# Substitutions in a nanobody against DNA primase

The target is DNA primase from Actinomycetaceae, possibly a single domain of it.

Target sequence: MRATFPGVPLEMVRAPRWVRRVGKRPVRVNGRAASSTSPGTWATFAEVAASDWGSGFGFMLGDGFACVDLDNAVNEAGCVKLWAREVLELLPGGLVERSMSGTGLHVYGKYKERPGACFAWGDGRIEFYSRARFIAMTGDFLNEVETLPDFKGGGFEWEFLLA

Starting nanobody, numbered sequentially like the target: QVQLQESGGGLVQAGGSLRVSCAASGRTIKDYTMAWFRQAPGKEREFLAAMTNSSNTNYGDSVRGRFTISRDYAKNSVDLQLDGLRPEDTAVYYCAAVLFWPAGEREEEYDYWGQGTQVTVSS

Predicted complex (target, then binder):
């Protein structure tokens, strides 16, 4: 049976990097704890869609899947702040998702595996992850993409900011 | 950065129709709110229409029902169909863009602008 997650690119759906979640805590399809460093605890999308454990889905970054997490990027009116739009201009084609709190954005794309980074930007925060990291997915997407872009080519000087 | 270039302006008789187009380069327009404004000599820039990246639209009161905004993703362009034209529609027509934004009516909400295309409606 082919399950869908509206807005999620096929390359993500086909990757066996899915988990259920309780809030922001990853769990297996059977409710036991999942780990971002133990692939044996992950599942296919079909398996997580068939599970009723927890309150939603999560995705495990790595193997080219990366996420830029923009914290405090959305104002009280629900609009994307200027500093966040400036960062998004450097991540063209990224899949943009509103976080569980409604004030952050997840931007999915492709990047080589590296240690995560976190730094202040504007009145918020930018975090970058490309390995061994759980992302709580909401499905509240601001756009649609068919393929995830390579972040390296977006004009943002990642090497200087992530060093 | 997205760059915008309008085209399709010209001379048209009152009651006639014209299609103006805004070609975008540097970035695809799919994540932008795109808008059209116009400015007649000696007047303030007037909002005409906007379309969000999710295709929600907003139209200025003076043009509602006569003008239609649309996108062509294959050409990376946004068009404004101008129907029922009147001499008072004579103006320079400008395309504008802003990333992930509502279909706002104020010019200061838009980050990128084209150079404009002249539309002249004769009686």
């Amino acid at each position: 049976m082919r399950a869908t997650f509206p807005g999620v690119p096929l390359e993500m759906v086909r990757a066996p990097r899915w988990v259920r979640r309780v809030g922001k805590r990853p769990v297996r399809v059977n409710g036991r704890a999942a780990s971002s460093t133990s692939p044996g605890t992950w599942a296919t999308f079909a398996e997580v869609a068939a599970s009723d454990w927890g309150s939603g889905f999560g995705f495990m970054l790595g193997d080219g899947f990366a996420c830029v997490d923009l914290d405090n990027a959305v104002n009280e009116a629900g609009c994307v702040k200027l500093w966040a739009r400036e960062v998004l201009e450097l991540l063209p084609g990224g899949l943009v998702e509103r976080s569980m709190s409604g004030t952050g954005l997840h931007v999915y794309g492709k990047y080589k595996e590296r240690p995560g980074a976190c730094f202040a930007w504007g009145d918020g925060r930018i975090e970058f992850y490309s390995r061994a990291r759980f992302i709580a997915m909401t499905g509240d997407f601001l756009n649609e993409v068919e393929t995830l872009p390579d972040f390296k080519g977006g004009g943002f000087e990642w090497e200087f900011l992530l060093a | 950065q997205v760059q915008l270039q309008e085209s399709g302006g010209g001379l048209v008789q009152a009651g006639g129709s014209l299609r103006v187009s805004c070609a975008a380069s540097g970035r695809t327009i799919k994540d932008y709110t795109m808008a059209w404004f116009r400015q007649a000599p000696g007047k303030e820039r007037e909002f005409l229409a906007a379309m969000t990246n999710s295709s929600n639209t907003n139209y200025g009161d003076s043009v509602r029902g006569r003008f239609t905004i649309s996108r062509d993703y294959a050409k990376n362009s946004v068009d404004l169909q101008l129907d029922g034209l009147r001499p008072e529609d004579t103006a320079v027509y400008y395309c504008a863009a802003v990333l992930f934004w509502p279909a706002g009516e104020r010019e200061e909400e838009y980050d990128y602008w084209g150079q404009g295309t002249q539309v002249t409606v004769s009686s």

All structures and outcomes here are computed, with effects on binding estimated from modelled interfaces rather than measured.

## 1. What do R27K and Y32D do in the nanobody's CDR1?

Predicted binding is sharply reduced, so the starting design remains the reference. There, R27 hydrogen-bonds to the backbone of target E89 and rests against target P92, while Y32 touches and hydrogen-bonds to the same glutamate. The variant cannot be placed reliably. Aspartate may be repelled by the glutamate, though the shorter lysine could also contribute.

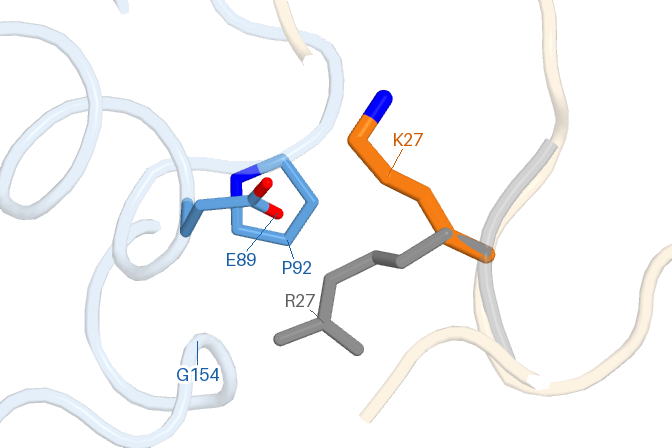
R27K overlaid on the reference pose near target E89, P92 and G154, with the old side chain gray, the new one orange and target residues blue. Here and below, any dashes link polar atoms that lie close in one sampled model; a bond that most other predictions lack is treated as absent in the text.

## 2. How do L99I and Y112W fare in CDR3?

Predicted binding is essentially unchanged, and the reference stays. Like leucine, I99 lies against target R85, L88 and E89. W112 keeps tyrosine's packing and hydrogen bond with target E89, plausibly because both offer an aromatic ring and a hydrogen-bond donor.

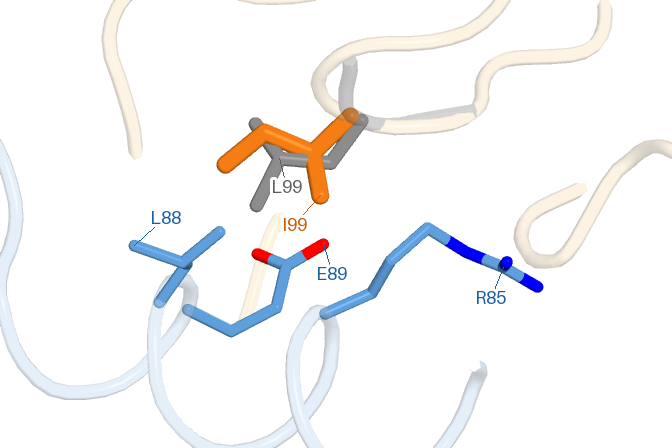
L99I beside target R85, L88 and E89.

## 3. What happens with L99W and F100Y?

The variant ranks far lower. In the reference, L99 meets a target helix and F100 nestles among target L88, V96, L142 and N143. No dependable pose emerges after the change. Tryptophan may be too bulky, or tyrosine's hydroxyl may be costly to bury in these largely nonpolar surroundings.

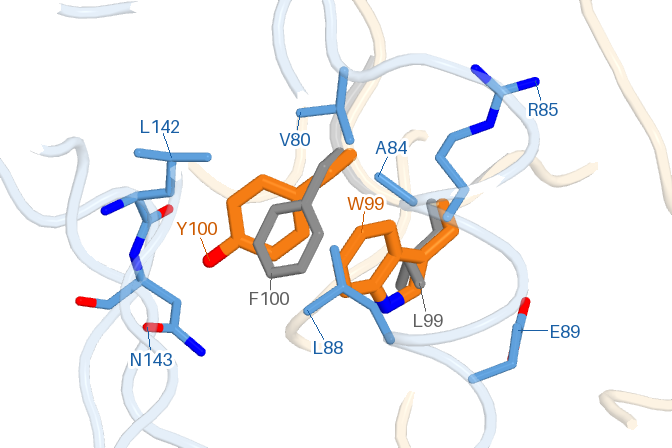
L99W and F100Y overlaid on the reference pose near target R85, L88, E89, L142 and N143.

## 4. What if L99W is paired with W101Y?

The modelled interface deteriorates severely. The reference's W101 leans on target C79 and R85, but the variant's placement is too uncertain to assign contacts. Two losses involving L99W cast suspicion on it, although it is never tested alone.

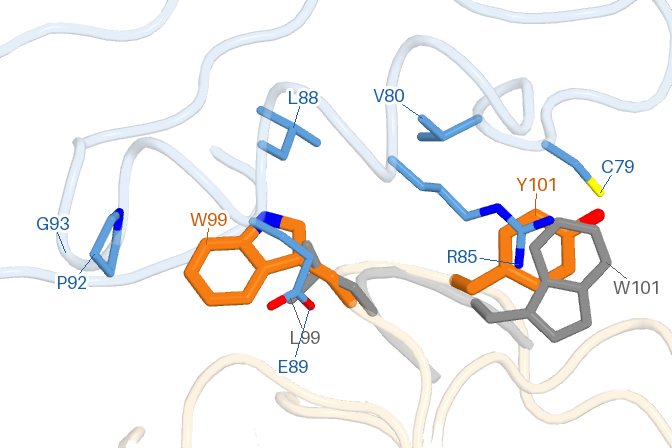
L99W and W101Y with target C79, V80, R85, L88 and E89.

## 5. How does T52L in CDR2 combine with W101L?

This pair ranks lower and is dropped. Position 52 has no consistent target contact before or after, and L101 still touches target C79 and R85. However, the nanobody's N53 loses its hydrogen bond to the backbone of target L142, so T52L may disturb its own loop.

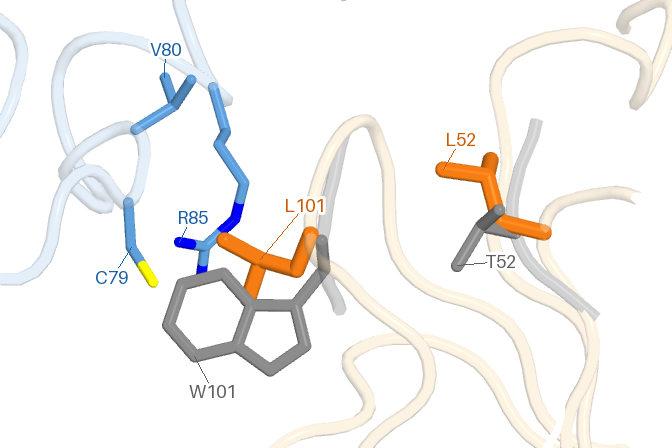
W101L and T52L with target C79, V80 and R85.

## 6. What follows from D31I and L99E?

Predicted binding is greatly reduced. The reference's D31 touches and hydrogen-bonds to target N143, and an isoleucine side chain cannot make that bond. Glutamate at 99 would bring negative charge beside target L88 and E89. Either could explain why no convincing pose is found.

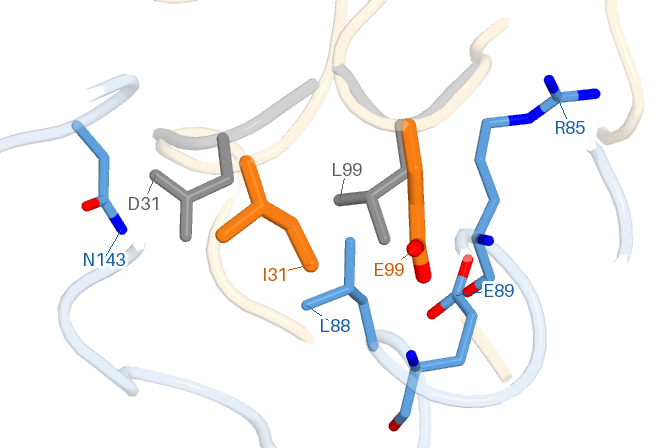
L99E and D31I overlaid on the reference pose near target R85, L88, E89 and N143.

## 7. What does L99N do alone?

It ranks far below the reference. Leucine fits against target R85, L88 and E89, whereas the asparagine variant has no reliable placement. The two side chains are similar in size, which suggests that this helix needs a nonpolar surface against it.

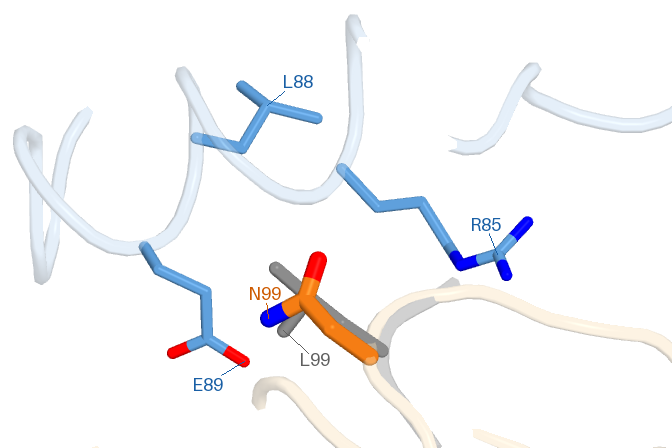
L99N overlaid on the reference pose beside target R85, L88 and E89.

## 8. What is the effect of F100D and W101Q?

The modelled interface deteriorates sharply. The original rings cover a patch that includes target C79, L88, V96 and L142. Their smaller, polar replacements yield no trustworthy pose, probably because hydrophobic packing is lost, though their separate effects are unknown.

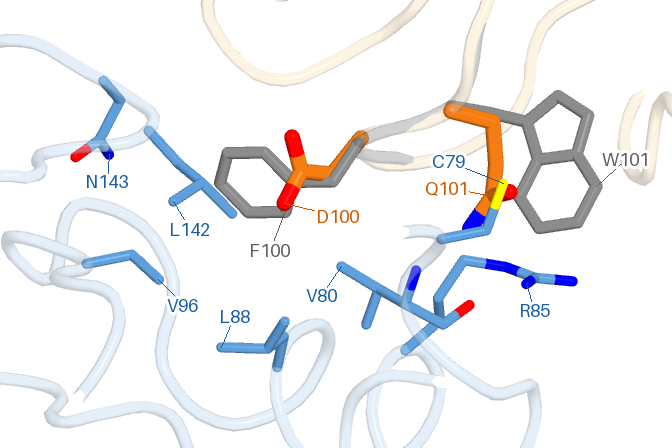
F100D and W101Q overlaid on the reference pose near target C79, R85, L88, V96, L142 and N143.

## 9. How does I29L in CDR1 combine with W101L?

Predicted binding is improved, and both substitutions enter the reference. L101 keeps the contacts with target C79 and R85 and adds target V80, so a branched aliphatic group may fit well here. Position 29 makes no lasting contact in either form. Since W101L also appears in the lower-ranked variant 5, the accompanying substitution evidently matters, perhaps through loop shape.

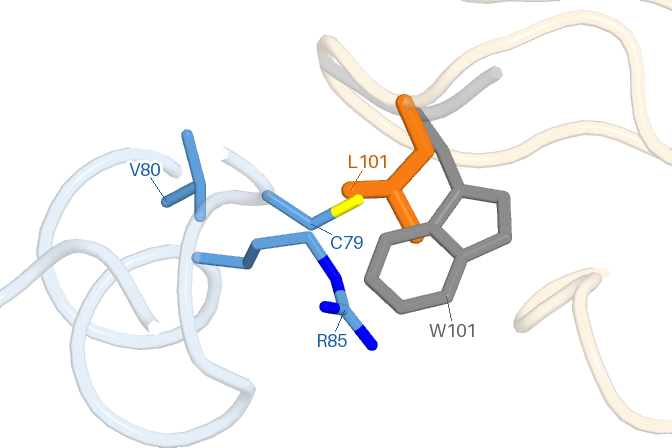
W101L beside target C79, V80 and R85.

## 10. What do V98A and L99Y do together?

The variant ranks far lower than the new reference. Y99 retains leucine's contacts with target L88 and E89, hydrogen-bonds to the backbone of target G93, and uses its own backbone to bond to target R85. But A98 only grazes that arginine, which valine packed against.

Elsewhere, L101 loses target C79 and V80, while D111 gives up its salt bridge to target R85 and sits near the like-charged target E89. These losses seem to outweigh the new bonds.

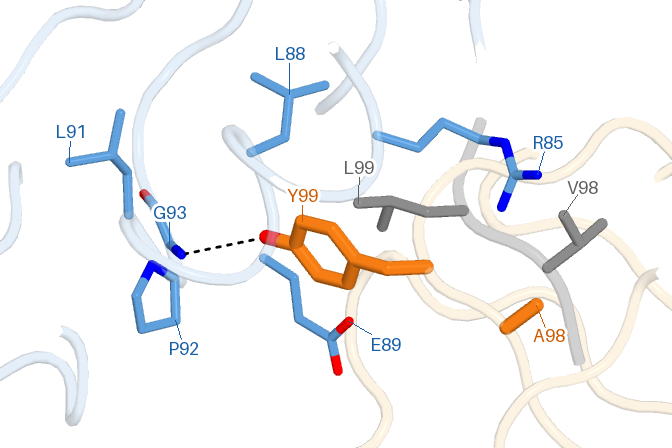
L99Y and V98A with target R85, L88, E89, P92 and G93.

## 11. What if L99Y comes with D111T?

The modelled interface improves, making this variant the reference. Y99 keeps target L88 and E89, reaches target P92 and hydrogen-bonds to the backbone of target G93. T111 replaces the salt bridge to target R85 with a hydrogen bond.

The nanobody also shifts. F100 gains contacts with target G93 and V145, and its backbone bonds to target N143, while R27, K30 and D31 lose hydrogen bonds to the target. Neutral threonine may accommodate the tyrosine by avoiding the repulsion suggested in variant 10, but V98 is also retained, so the credit cannot be divided.

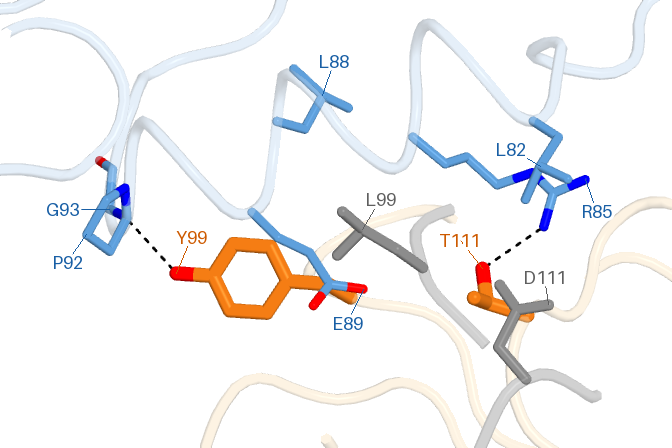
L99Y and D111T with target L82, R85, L88, E89, P92 and G93.

## 12. Where do T52F and E107A leave the design?

Predicted binding is much reduced. Neither original residue steadily contacts the target; afterwards F52 merely brushes target L142, and A107 in CDR3 remains unengaged. The pose moves, restoring hydrogen bonds from K30 and D31 but separating V98, Y99 and F100 from target R85, P92 and G93, respectively. That CDR3 packing may be worth more than the recovered CDR1 bonds.

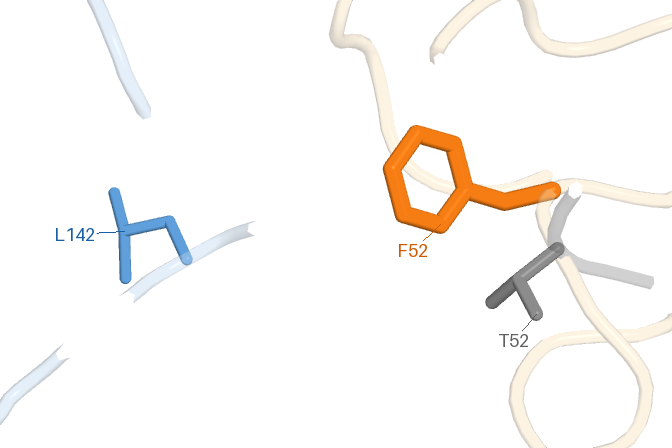
T52F near target L142.

## 13. How does Y99P compare with the reference?

It ranks far lower. Of tyrosine's contacts, proline keeps only target E89. Neighboring F100 loses target G93 and N143, and new packing by D31, Y32 and F100 does not compensate. Proline lacks tyrosine's reach and hydroxyl, and its constrained backbone may reshape the loop.

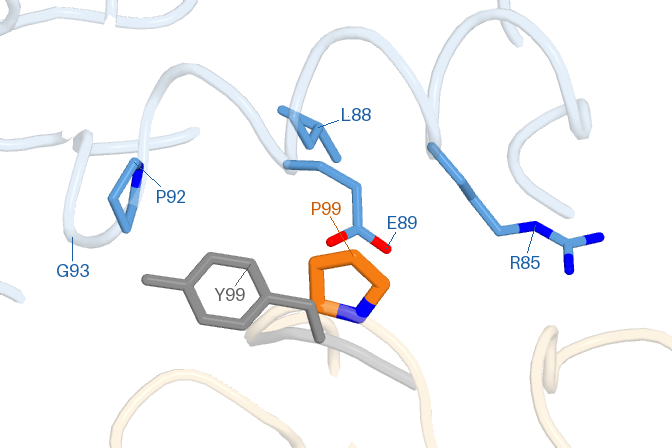
Y99P with target R85, L88, E89, P92 and G93.

## 14. What comes of R106P and E108D in CDR3?

The modelled interface deteriorates markedly. In the reference, both residues touch target C79, and the backbone of E108 hydrogen-bonds to target R85. The variant finds no credible pose. Proline could distort the loop, or aspartate could be too short to preserve glutamate's contacts.

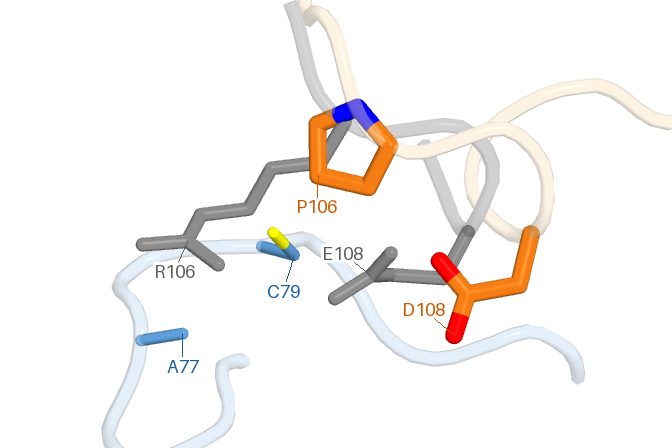
R106P and E108D near target A77 and C79.

## 15. What does E109V do in CDR3?

The variant ranks higher and becomes the reference. E109 lies against target C79, whereas V109 only skims target C79 and R85. The gain belongs to this single substitution, but the contacts do not explain it.

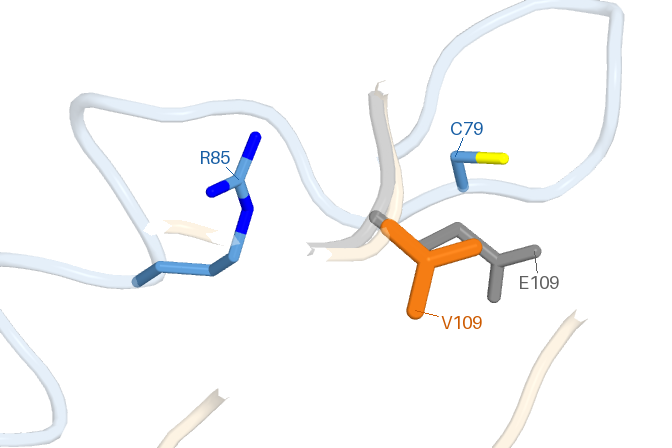
E109V near target C79 and R85.

## The resulting design

The best design is variant 15, carrying I29L, L99Y, W101L, E109V and D111T. Its interface is confidently modelled, and its predicted binding is greatly improved over the start.

Final sequence: QVQLQESGGGLVQAGGSLRVSCAASGRTLKDYTMAWFRQAPGKEREFLAAMTNSSNTNYGDSVRGRFTISRDYAKNSVDLQLDGLRPEDTAVYYCAAVYFLPAGEREEVYTYWGQGTQVTVSS

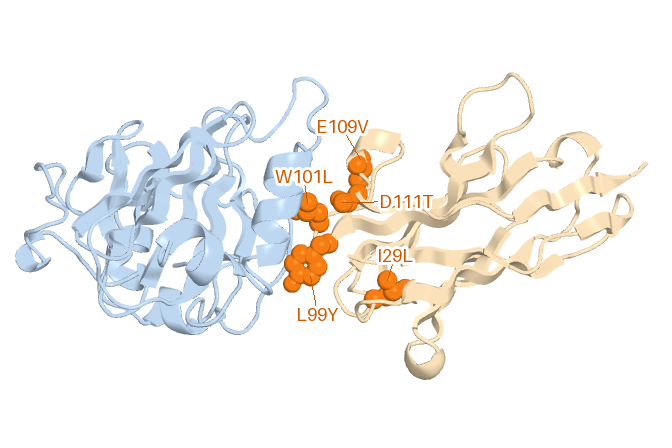
The final complex, with the target pale blue, the nanobody pale orange and side chains that differ from the start as orange spheres.

## What this target wants from a binder

The predictions favor an interface carried by CDR3, with a largely nonpolar core at positions 98 to 102. V98 meets target R85, while Y99 covers target L88, E89 and P92 and bonds to the backbone of target G93. Aromatic F100 sits against target G93, N143 and V145. Aliphatic L101 contacts target V80, R85, L88 and L142, and P102 also touches that last residue.

Around this core, the models favor polar partners. Target R85 bonds to neutral T111 and to the backbones of the nanobody's E108 and Y110. Target E89 takes a salt bridge from R27 and a hydrogen bond from Y112, where tryptophan also seems tolerated. The long side chains of R106 and E108 cover target C79, and valine is preferred to glutamate at 109.

The predictions most clearly disfavor asparagine or proline at 99. Paired substitutions give less certain warnings against tryptophan or glutamate there, aspartate at 32, alanine at 98, small polar residues at 100 and 101, larger hydrophobic residues at 52, and R106P with E108D. Context matters too: tyrosine at 99 is favored alongside V98 and T111, but not alongside A98 and D111.